Designing a minibinder for a bacterial UDP-4-amino-4,6-dideoxy-N-acetyl-beta-L-altrosamine transaminase

Target sequence: MPYGRQWVDDDDVAAVTAALRSDRLTQGPCVEEFEDALAQRCGAAQAVAVCNGTAALHLACLAAGIGPGDEVVTSPLTFAASANCALYAGAEARFADVRPDTGCMDAADLASRVTERTRAVVPVHYAGHPCDTDRIAEVARRAGAVVIEDACHALGAEHLGRSVGSCEHADMTVFSFHPVKHVTTGEGGAVLTNDDALAERLRTLRHHGIVADPARQRFRGEEDGGWYYEVGELGHNFRITDLQCALGTSQLRKLDAWVARRREIKAAYDEAFAGLPGVDVPAETPGAISSWHLYPLRVPAERRRAVYDGLHARGILVQVHYVPVHLMPVYRDRYGHGPGDFPAAEAYYAREISLPMFPALTDAQVARVVDAVTEMVGGAR

Starting binder sequence: MTRVERIVAMILEEQGDNFDPPRMFGRAVTIISENPDITVEQGEELVQKMYEAIKRRAAELAS

Structure prediction before any mutation:
Amino acid sequence: MPYGRQWVDDDDVAAVTAALRSDRLTQGPCVEEFEDALAQRCGAAQAVAVCNGTAALHLACLAAGIGPGDEVVTSPLTFAASANCALYAGAEARFADVRPDTGCMDAADLASRVTERTRAVVPVHYAGHPCDTDRIAEVARRAGAVVIEDACHALGAEHLGRSVGSCEHADMTVFSFHPVKHVTTGEGGAVLTNDDALAERLRTLRHHGIVADPARQRFRGEEDGGWYYEVGELGHNFRITDLQCALGTSQLRKLDAWVARRREIKAAYDEAFAGLPGVDVPAETPGAISSWHLYPLRVPAERRRAVYDGLHARGILVQVHYVPVHLMPVYRDRYGHGPGDFPAAEAYYAREISLPMFPALTDAQVARVVDAVTEMVGGAR
Amino acid sequence: MTRVERIVAMILEEQGDNFDPPRMFGRAVTIISENPDITVEQGEELVQKMYEAIKRRAAELAS
Repeated sequence: MPYGRQWVDDDDVAAVTAALRSDRLTQGPCVEEFEDALAQRCGAAQAVAVCNGTAALHLACLAAGIGPGDEVVTSPLTFAASANCALYAGAEARFADVRPDTGCMDAADLASRVTERTRAVVPVHYAGHPCDTDRIAEVARRAGAVVIEDACHALGAEHLGRSVGSCEHADMTVFSFHPVKHVTTGEGGAVLTNDDALAERLRTLRHHGIVADPARQRFRGEEDGGWYYEVGELGHNFRITDLQCALGTSQLRKLDAWVARRREIKAAYDEAFAGLPGVDVPAETPGAISSWHLYPLRVPAERRRAVYDGLHARGILVQVHYVPVHLMPVYRDRYGHGPGDFPAAEAYYAREISLPMFPALTDAQVARVVDAVTEMVGGAR
Repeated sequence: MTRVERIVAMILEEQGDNFDPPRMFGRAVTIISENPDITVEQGEELVQKMYEAIKRRAAELAS
């Protein structure tokens, strides 16, 4: 099976090779070209590319002015970075429980969790399925909080006729371009926004807090020449390279075809597994078009370990997404969390196995996964 | 073995029985980006050799 058409191809090689020959490997035109292509694809005003998704979440909190005394509410059913970004900014992490069908943040539970200290909400588009962002944004607005979408799974998803990343119901949206994501830069992330002031602050913080534009400088004098810059606030070294962005731009042109293939695989799995006793296929709610980064199958909780081990024994290397963040020692010790605190997230986790889901899966490989899962779960073969 | 050939072999070994071309190619791009002593010529060679190794392994798995 030729791989290069679907994941890595001649266009990717050509784009990286051209960037290598260009004499500009950092802070060059490939970064801006990728940012412009990403903003255009998602329907946002601005995109700010950074070195990874964790850096993107961290910078989004800083750009929003999150700091000591503030609370950030996120999902416990996520990778730890969604919560850790609050702690990196010097704020406190809080959690809202999830919908039992999608694993996405429950807007009604969020409404019960916000306080006078809540300054950001970080909804996680679990598995590539968008949250109810219109409802979450209404809760956040009433609390005086910004919305930072954690869309690391959800490039190419849509909600209510808008692309994830349009920021229709968010102040900022975060993507990851890690190798396993829909589009890769090798390593990378981005923050999208419709607020030019946020975008300017993100670009400044991405690069040490450096202010090189004379119009923004406070202390420039007559003797200060072309070398002069100021550090206006403490930033980071979270730059992405031109080489990584050249790959990202090439990869982004293939996004729609790859999401279409992921949705074909989703449909094949649903057809096979819908109606198996005690099994739930991943939900897709009205108004949502998931990009299906994951296929999170829910099996009976008492069989989850045996199904996991049995699939691994057959060479089908499934994963679990996620051990809930509130049960991690750092969050137990800091906030006194324990079992029972977020029962819907805990129940989802207890049943969840992420099946193979990527565009390069052949129909034969899909059929092999279907046969193995059907045998392990129901004894139906 | 050249430096480039060692890098390709290392990336292939990291995969073990797992086959993930975006991870393999992205790893090569990241290594070039993080190592300023890699020349343009070595970077081009690494990109090309990694792509050929990915294609060869993909063809083997398809049989």

All structures and binding changes here are computed predictions, not measurements.

1. Problem: Glu44, in the binder's third helix, lies against the target's Thr17 and Arg21 and forms a salt bridge with the arginine. What happens with tryptophan in place of Glu44? Solution: Predicted binding is greatly reduced, and the starting design remains the parent sequence. The variant cannot be placed on the target with confidence. A bulky, neutral ring cannot form the salt bridge, which probably explains the loss.

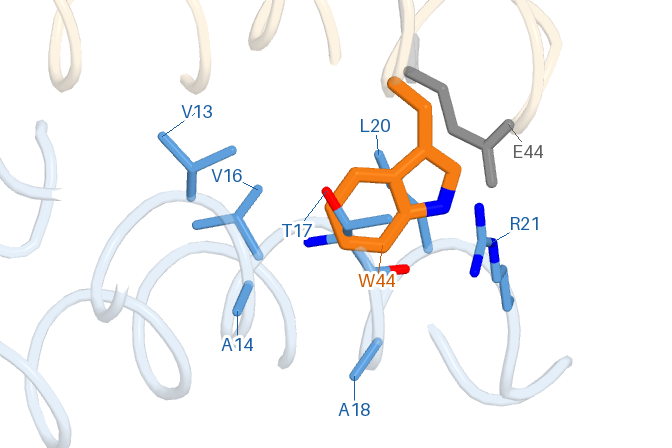
Tryptophan in place of Glu44, overlaid on the earlier pose near target Thr17 and Arg21, with the old side chain gray, the new one orange and target residues blue. Here and below, any dashes link polar atoms that lie close in one sampled model; the text counts only contacts that most of the models share.

2. Problem: Pro22, early in the binder's second helix, rests on target Trp7. How does alanine in place of Pro22 fare? Solution: The swap is predicted to be highly advantageous and enters the parent sequence. Ala22 sits against the target's Gln6, Pro179 and Thr184, while the binder's Phe19, Pro21 and Ala58 take up contact with Trp7. Removing the proline ring may let this end of the helix settle closer to the target.

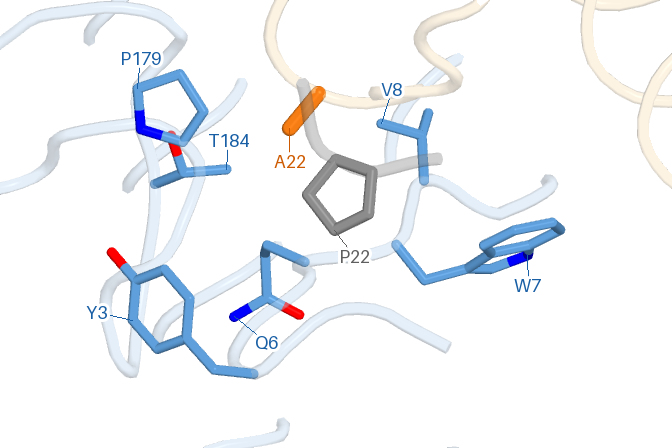
Alanine in place of Pro22, with target Gln6, Trp7, Pro179 and Thr184.

3. Problem: Binder Glu44 still touches target Thr17 and pairs with Arg21. What does leucine in place of Glu44 do? Solution: It is predicted to destabilize the complex severely and is dropped. Leu44 makes no consistent contact with the target. Since leucine is much smaller than tryptophan, the missing charge is a likelier shared cause than bulk.

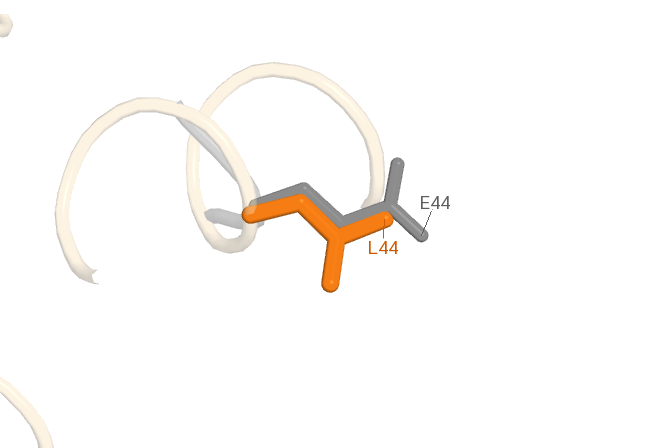
Leucine in place of Glu44, with the earlier binder overlaid on the new pose and no target residue near enough to draw.

4. Problem: Pro21, at the start of the binder's second helix, leans on target Trp7. What follows from leucine in place of Pro21? Solution: Predicted binding is sharply reduced, so proline stays. Leu21 finds no stable partner, and the binder's Phe19 also loses Trp7. Proline restricts the backbone and often suits a helix's first turn, so it may hold the preceding loop in position.

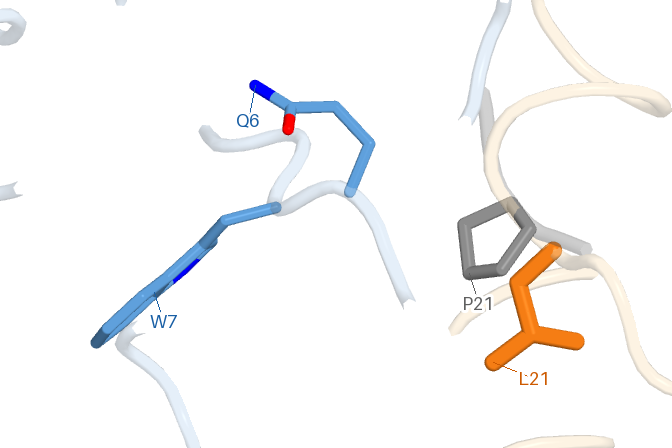
Leucine in place of Pro21, near target Gln6 and Trp7.

5. Problem: Thr30, in the binder's second helix, hydrogen-bonds to target Gln244. What is the effect of asparagine in place of Thr30? Solution: Predicted binding is improved, and the swap joins Ala22 in the parent sequence. Asn30 keeps the bond to Gln244 and also meets target Gly186. Its amide extends farther than threonine's hydroxyl, which probably lets it reach both.

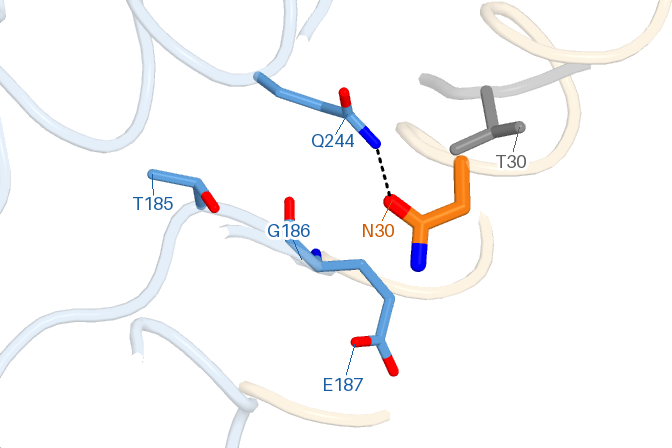
Asparagine in place of Thr30, with target Gly186, Glu187 and Gln244.

6. Problem: Gly26, in the same binder helix, only grazes target Gly186. How does the complex respond to serine in place of Gly26? Solution: The swap is predicted to be very damaging and is discarded. Ser26 does press against Gly186, so the contacts alone do not explain the result. The helix may pass too close to this target loop to leave room for a side chain.

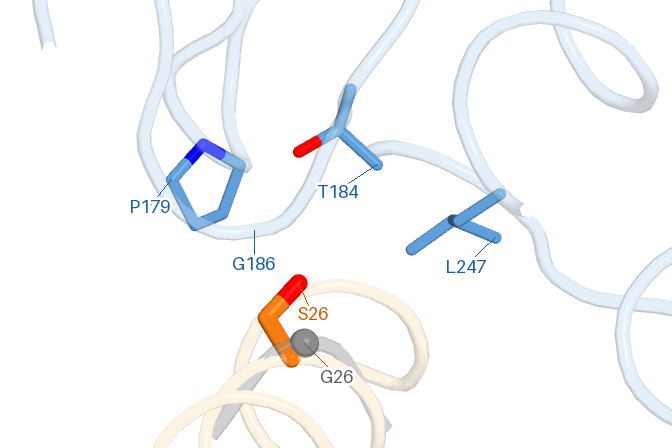
Serine in place of Gly26, with target Pro179, Thr184, Gly186 and Leu247.

7. Problem: Ala58, late in the binder's third helix, touches target Trp7. What comes of phenylalanine in place of Ala58? Solution: Predicted binding is much reduced, and alanine is retained. Phe58 still touches Trp7, leaving no obvious cause in the contacts. A large ring may crowd a tryptophan already flanked by the binder's Phe19 and Pro21.

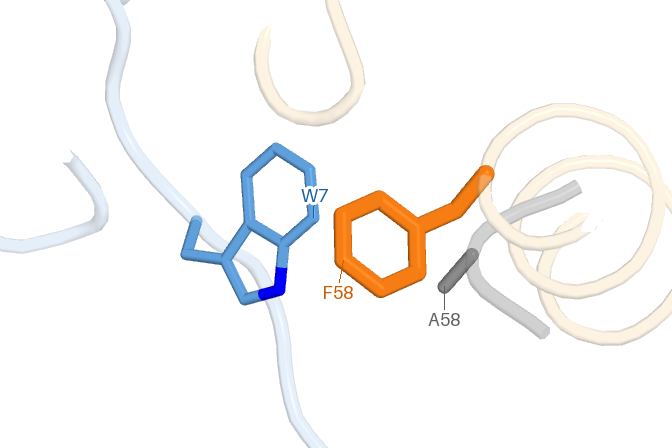
Phenylalanine in place of Ala58, beside target Trp7.

8. Problem: In the parent sequence, Glu44 contacts target Thr17 and makes its salt bridge to Arg21. What happens with proline in place of Glu44? Solution: This round's swap is predicted to destabilize the complex greatly and is set aside. No reliable binding arrangement emerges. Proline can distort a helix, but what it shares with tryptophan and leucine is the absence of a negative charge for Arg21.

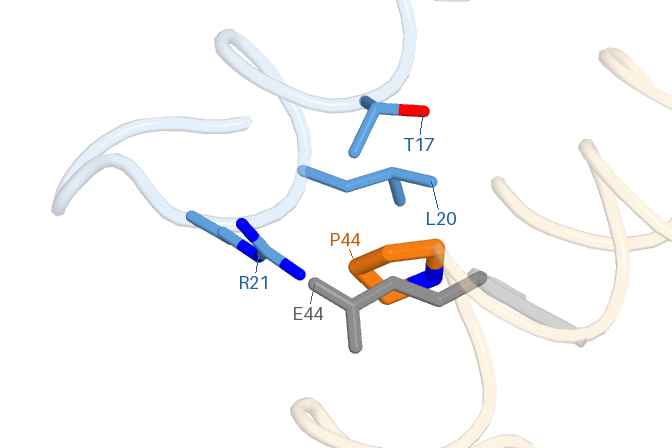
Proline in place of Glu44, with target Thr17, Leu20 and Arg21.

9. Problem: Val47, in the binder's third helix, makes a nonpolar contact with target Val13. How does alanine in place of Val47 fare? Solution: It is predicted to be highly damaging, so valine stays. The binder's position on the target becomes uncertain. The shorter side chain may leave a gap against Val13 or loosen the binder's own core.

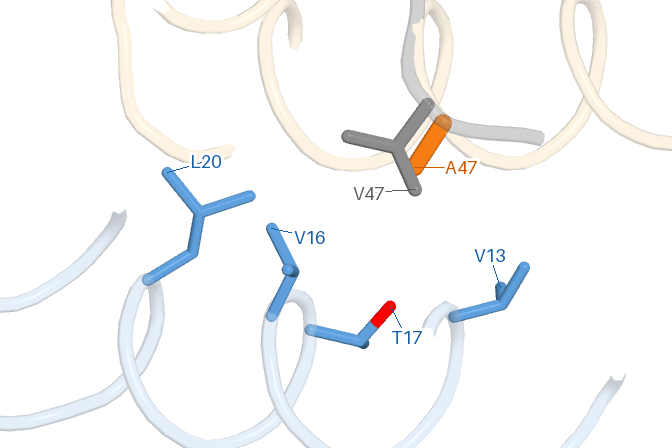
Alanine in place of Val47, overlaid on the earlier pose near target Val13, Val16, Thr17 and Leu20.

10. Problem: Asp20, in the loop before the binder's second helix, just brushes target Arg5 and Gln6. What does asparagine in place of Asp20 do? Solution: It is predicted to stabilize the complex and is carried forward with Ala22 and Asn30. Asn20 lies against Arg5 and hydrogen-bonds to Gln6. An acid might seem a natural partner for arginine, but Asp20 made no salt bridge. An amide can donate as well as accept hydrogen bonds, which may suit this spot better.

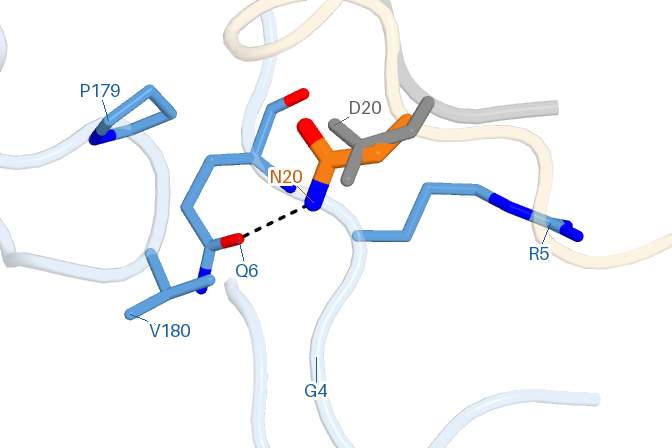
Asparagine in place of Asp20, with target Gly4, Arg5 and Gln6.

11. Problem: Binder Asn30 now nestles against target Gly186 and Glu187, hydrogen-bonding to their backbone and to Gln244. What is the effect of aspartate in place of Asn30? Solution: Predicted binding is heavily reduced, and asparagine is kept. The variant has no dependable placement on the target. Unlike threonine and asparagine, aspartate has no side-chain hydrogen-bond donor, and its charge may be repelled by Glu187.

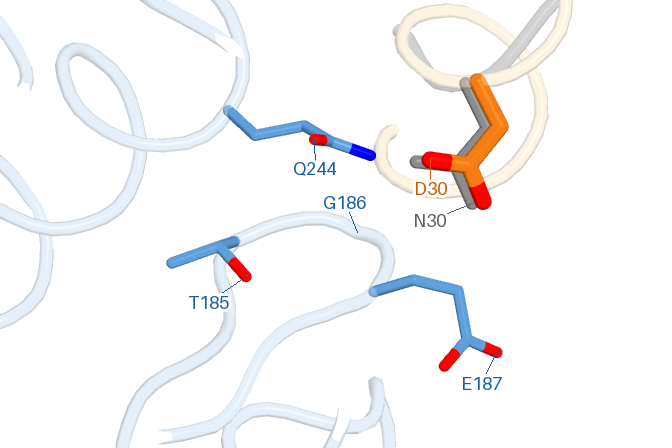
Aspartate in place of Asn30, overlaid on the earlier pose near target Gly186, Glu187 and Gln244.

12. Problem: Binder Pro21 now contacts both Arg5 and Trp7 of the target. What follows from glutamine in place of Pro21? Solution: The swap is predicted to be severely damaging and is not adopted. Gln21 reaches target Trp7 and Val8, but the binder's Phe19 loses its contacts with Arg5 and Trp7, including a backbone hydrogen bond to Arg5. As with leucine, the loop probably slips without proline.

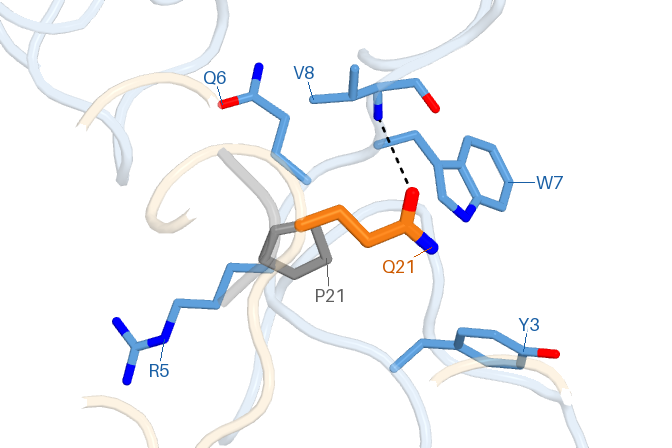
Glutamine in place of Pro21, with target Arg5, Trp7 and Val8.

13. Problem: With binder Pro21 still against target Arg5 and Trp7, how does isoleucine in place of Pro21 fare? Solution: It is predicted to destabilize the complex markedly, and the parent sequence stands. Ile21 touches target Val8, and binder Ala22 gains contact with target Pro179. However, the binder's Phe19 loses Trp7 and its hydrogen bond to Arg5, and Asn20 slips off Arg5. Polar and nonpolar replacements alike disturb Phe19, suggesting that proline's backbone shape is what matters.

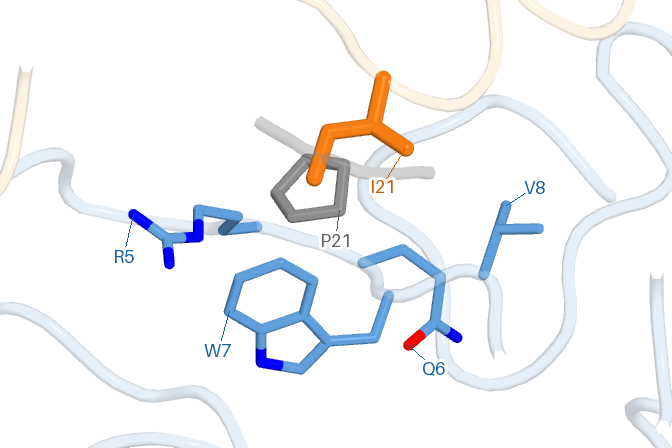
Isoleucine in place of Pro21, with target Arg5, Trp7 and Val8.

The best design overall comes from round 10 and carries Asn20, Ala22 and Asn30. Its predicted binding is greatly improved over the start, and its interface is modelled with confidence.

Final binder sequence: MTRVERIVAMILEEQGDNFNPARMFGRAVNIISENPDITVEQGEELVQKMYEAIKRRAAELAS

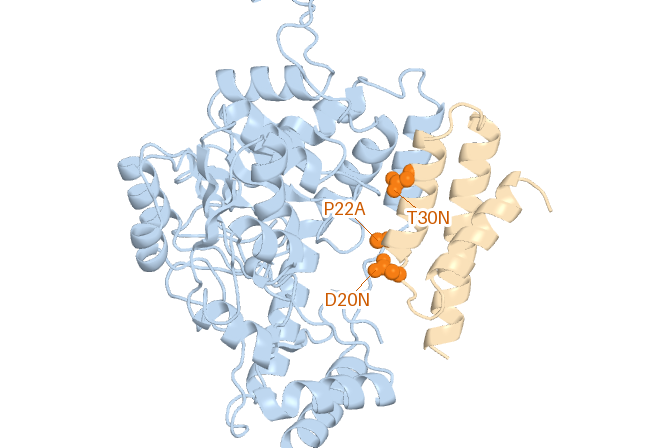
The final complex, with the target pale blue, the binder pale orange and the side chains that differ from the start as orange spheres.

Along the target's Arg5, Gln6 and Trp7, the predictions favor a closely fitted binder loop and helix start: aromatic Phe19, a neutral amide at 20, proline at 21 and alanine at 22, whose backbone hydrogen-bonds to that of Gln6. They also favor small residues at binder positions 26 and 58, and a neutral hydrogen-bond donor at 30 for the target's Gly186, Glu187 and Gln244. Binder position 44 appears to need an acid facing target Arg21.

The target's nonpolar patch of Val8, Val13, Val16, Leu243 and Leu247 is covered by the binder's Phe25, Val29, Ile32 and Tyr51. Binder Tyr51 and Ser33 add hydrogen bonds to target Asp10 and Thr241, respectively, and binder Arg23 rests on target Pro179, though none of these positions was varied. In the binder, the predictions argue against removing the charge at 44, placing an acid at 30, replacing Pro21, enlarging Gly26 or Ala58, and trimming Val47.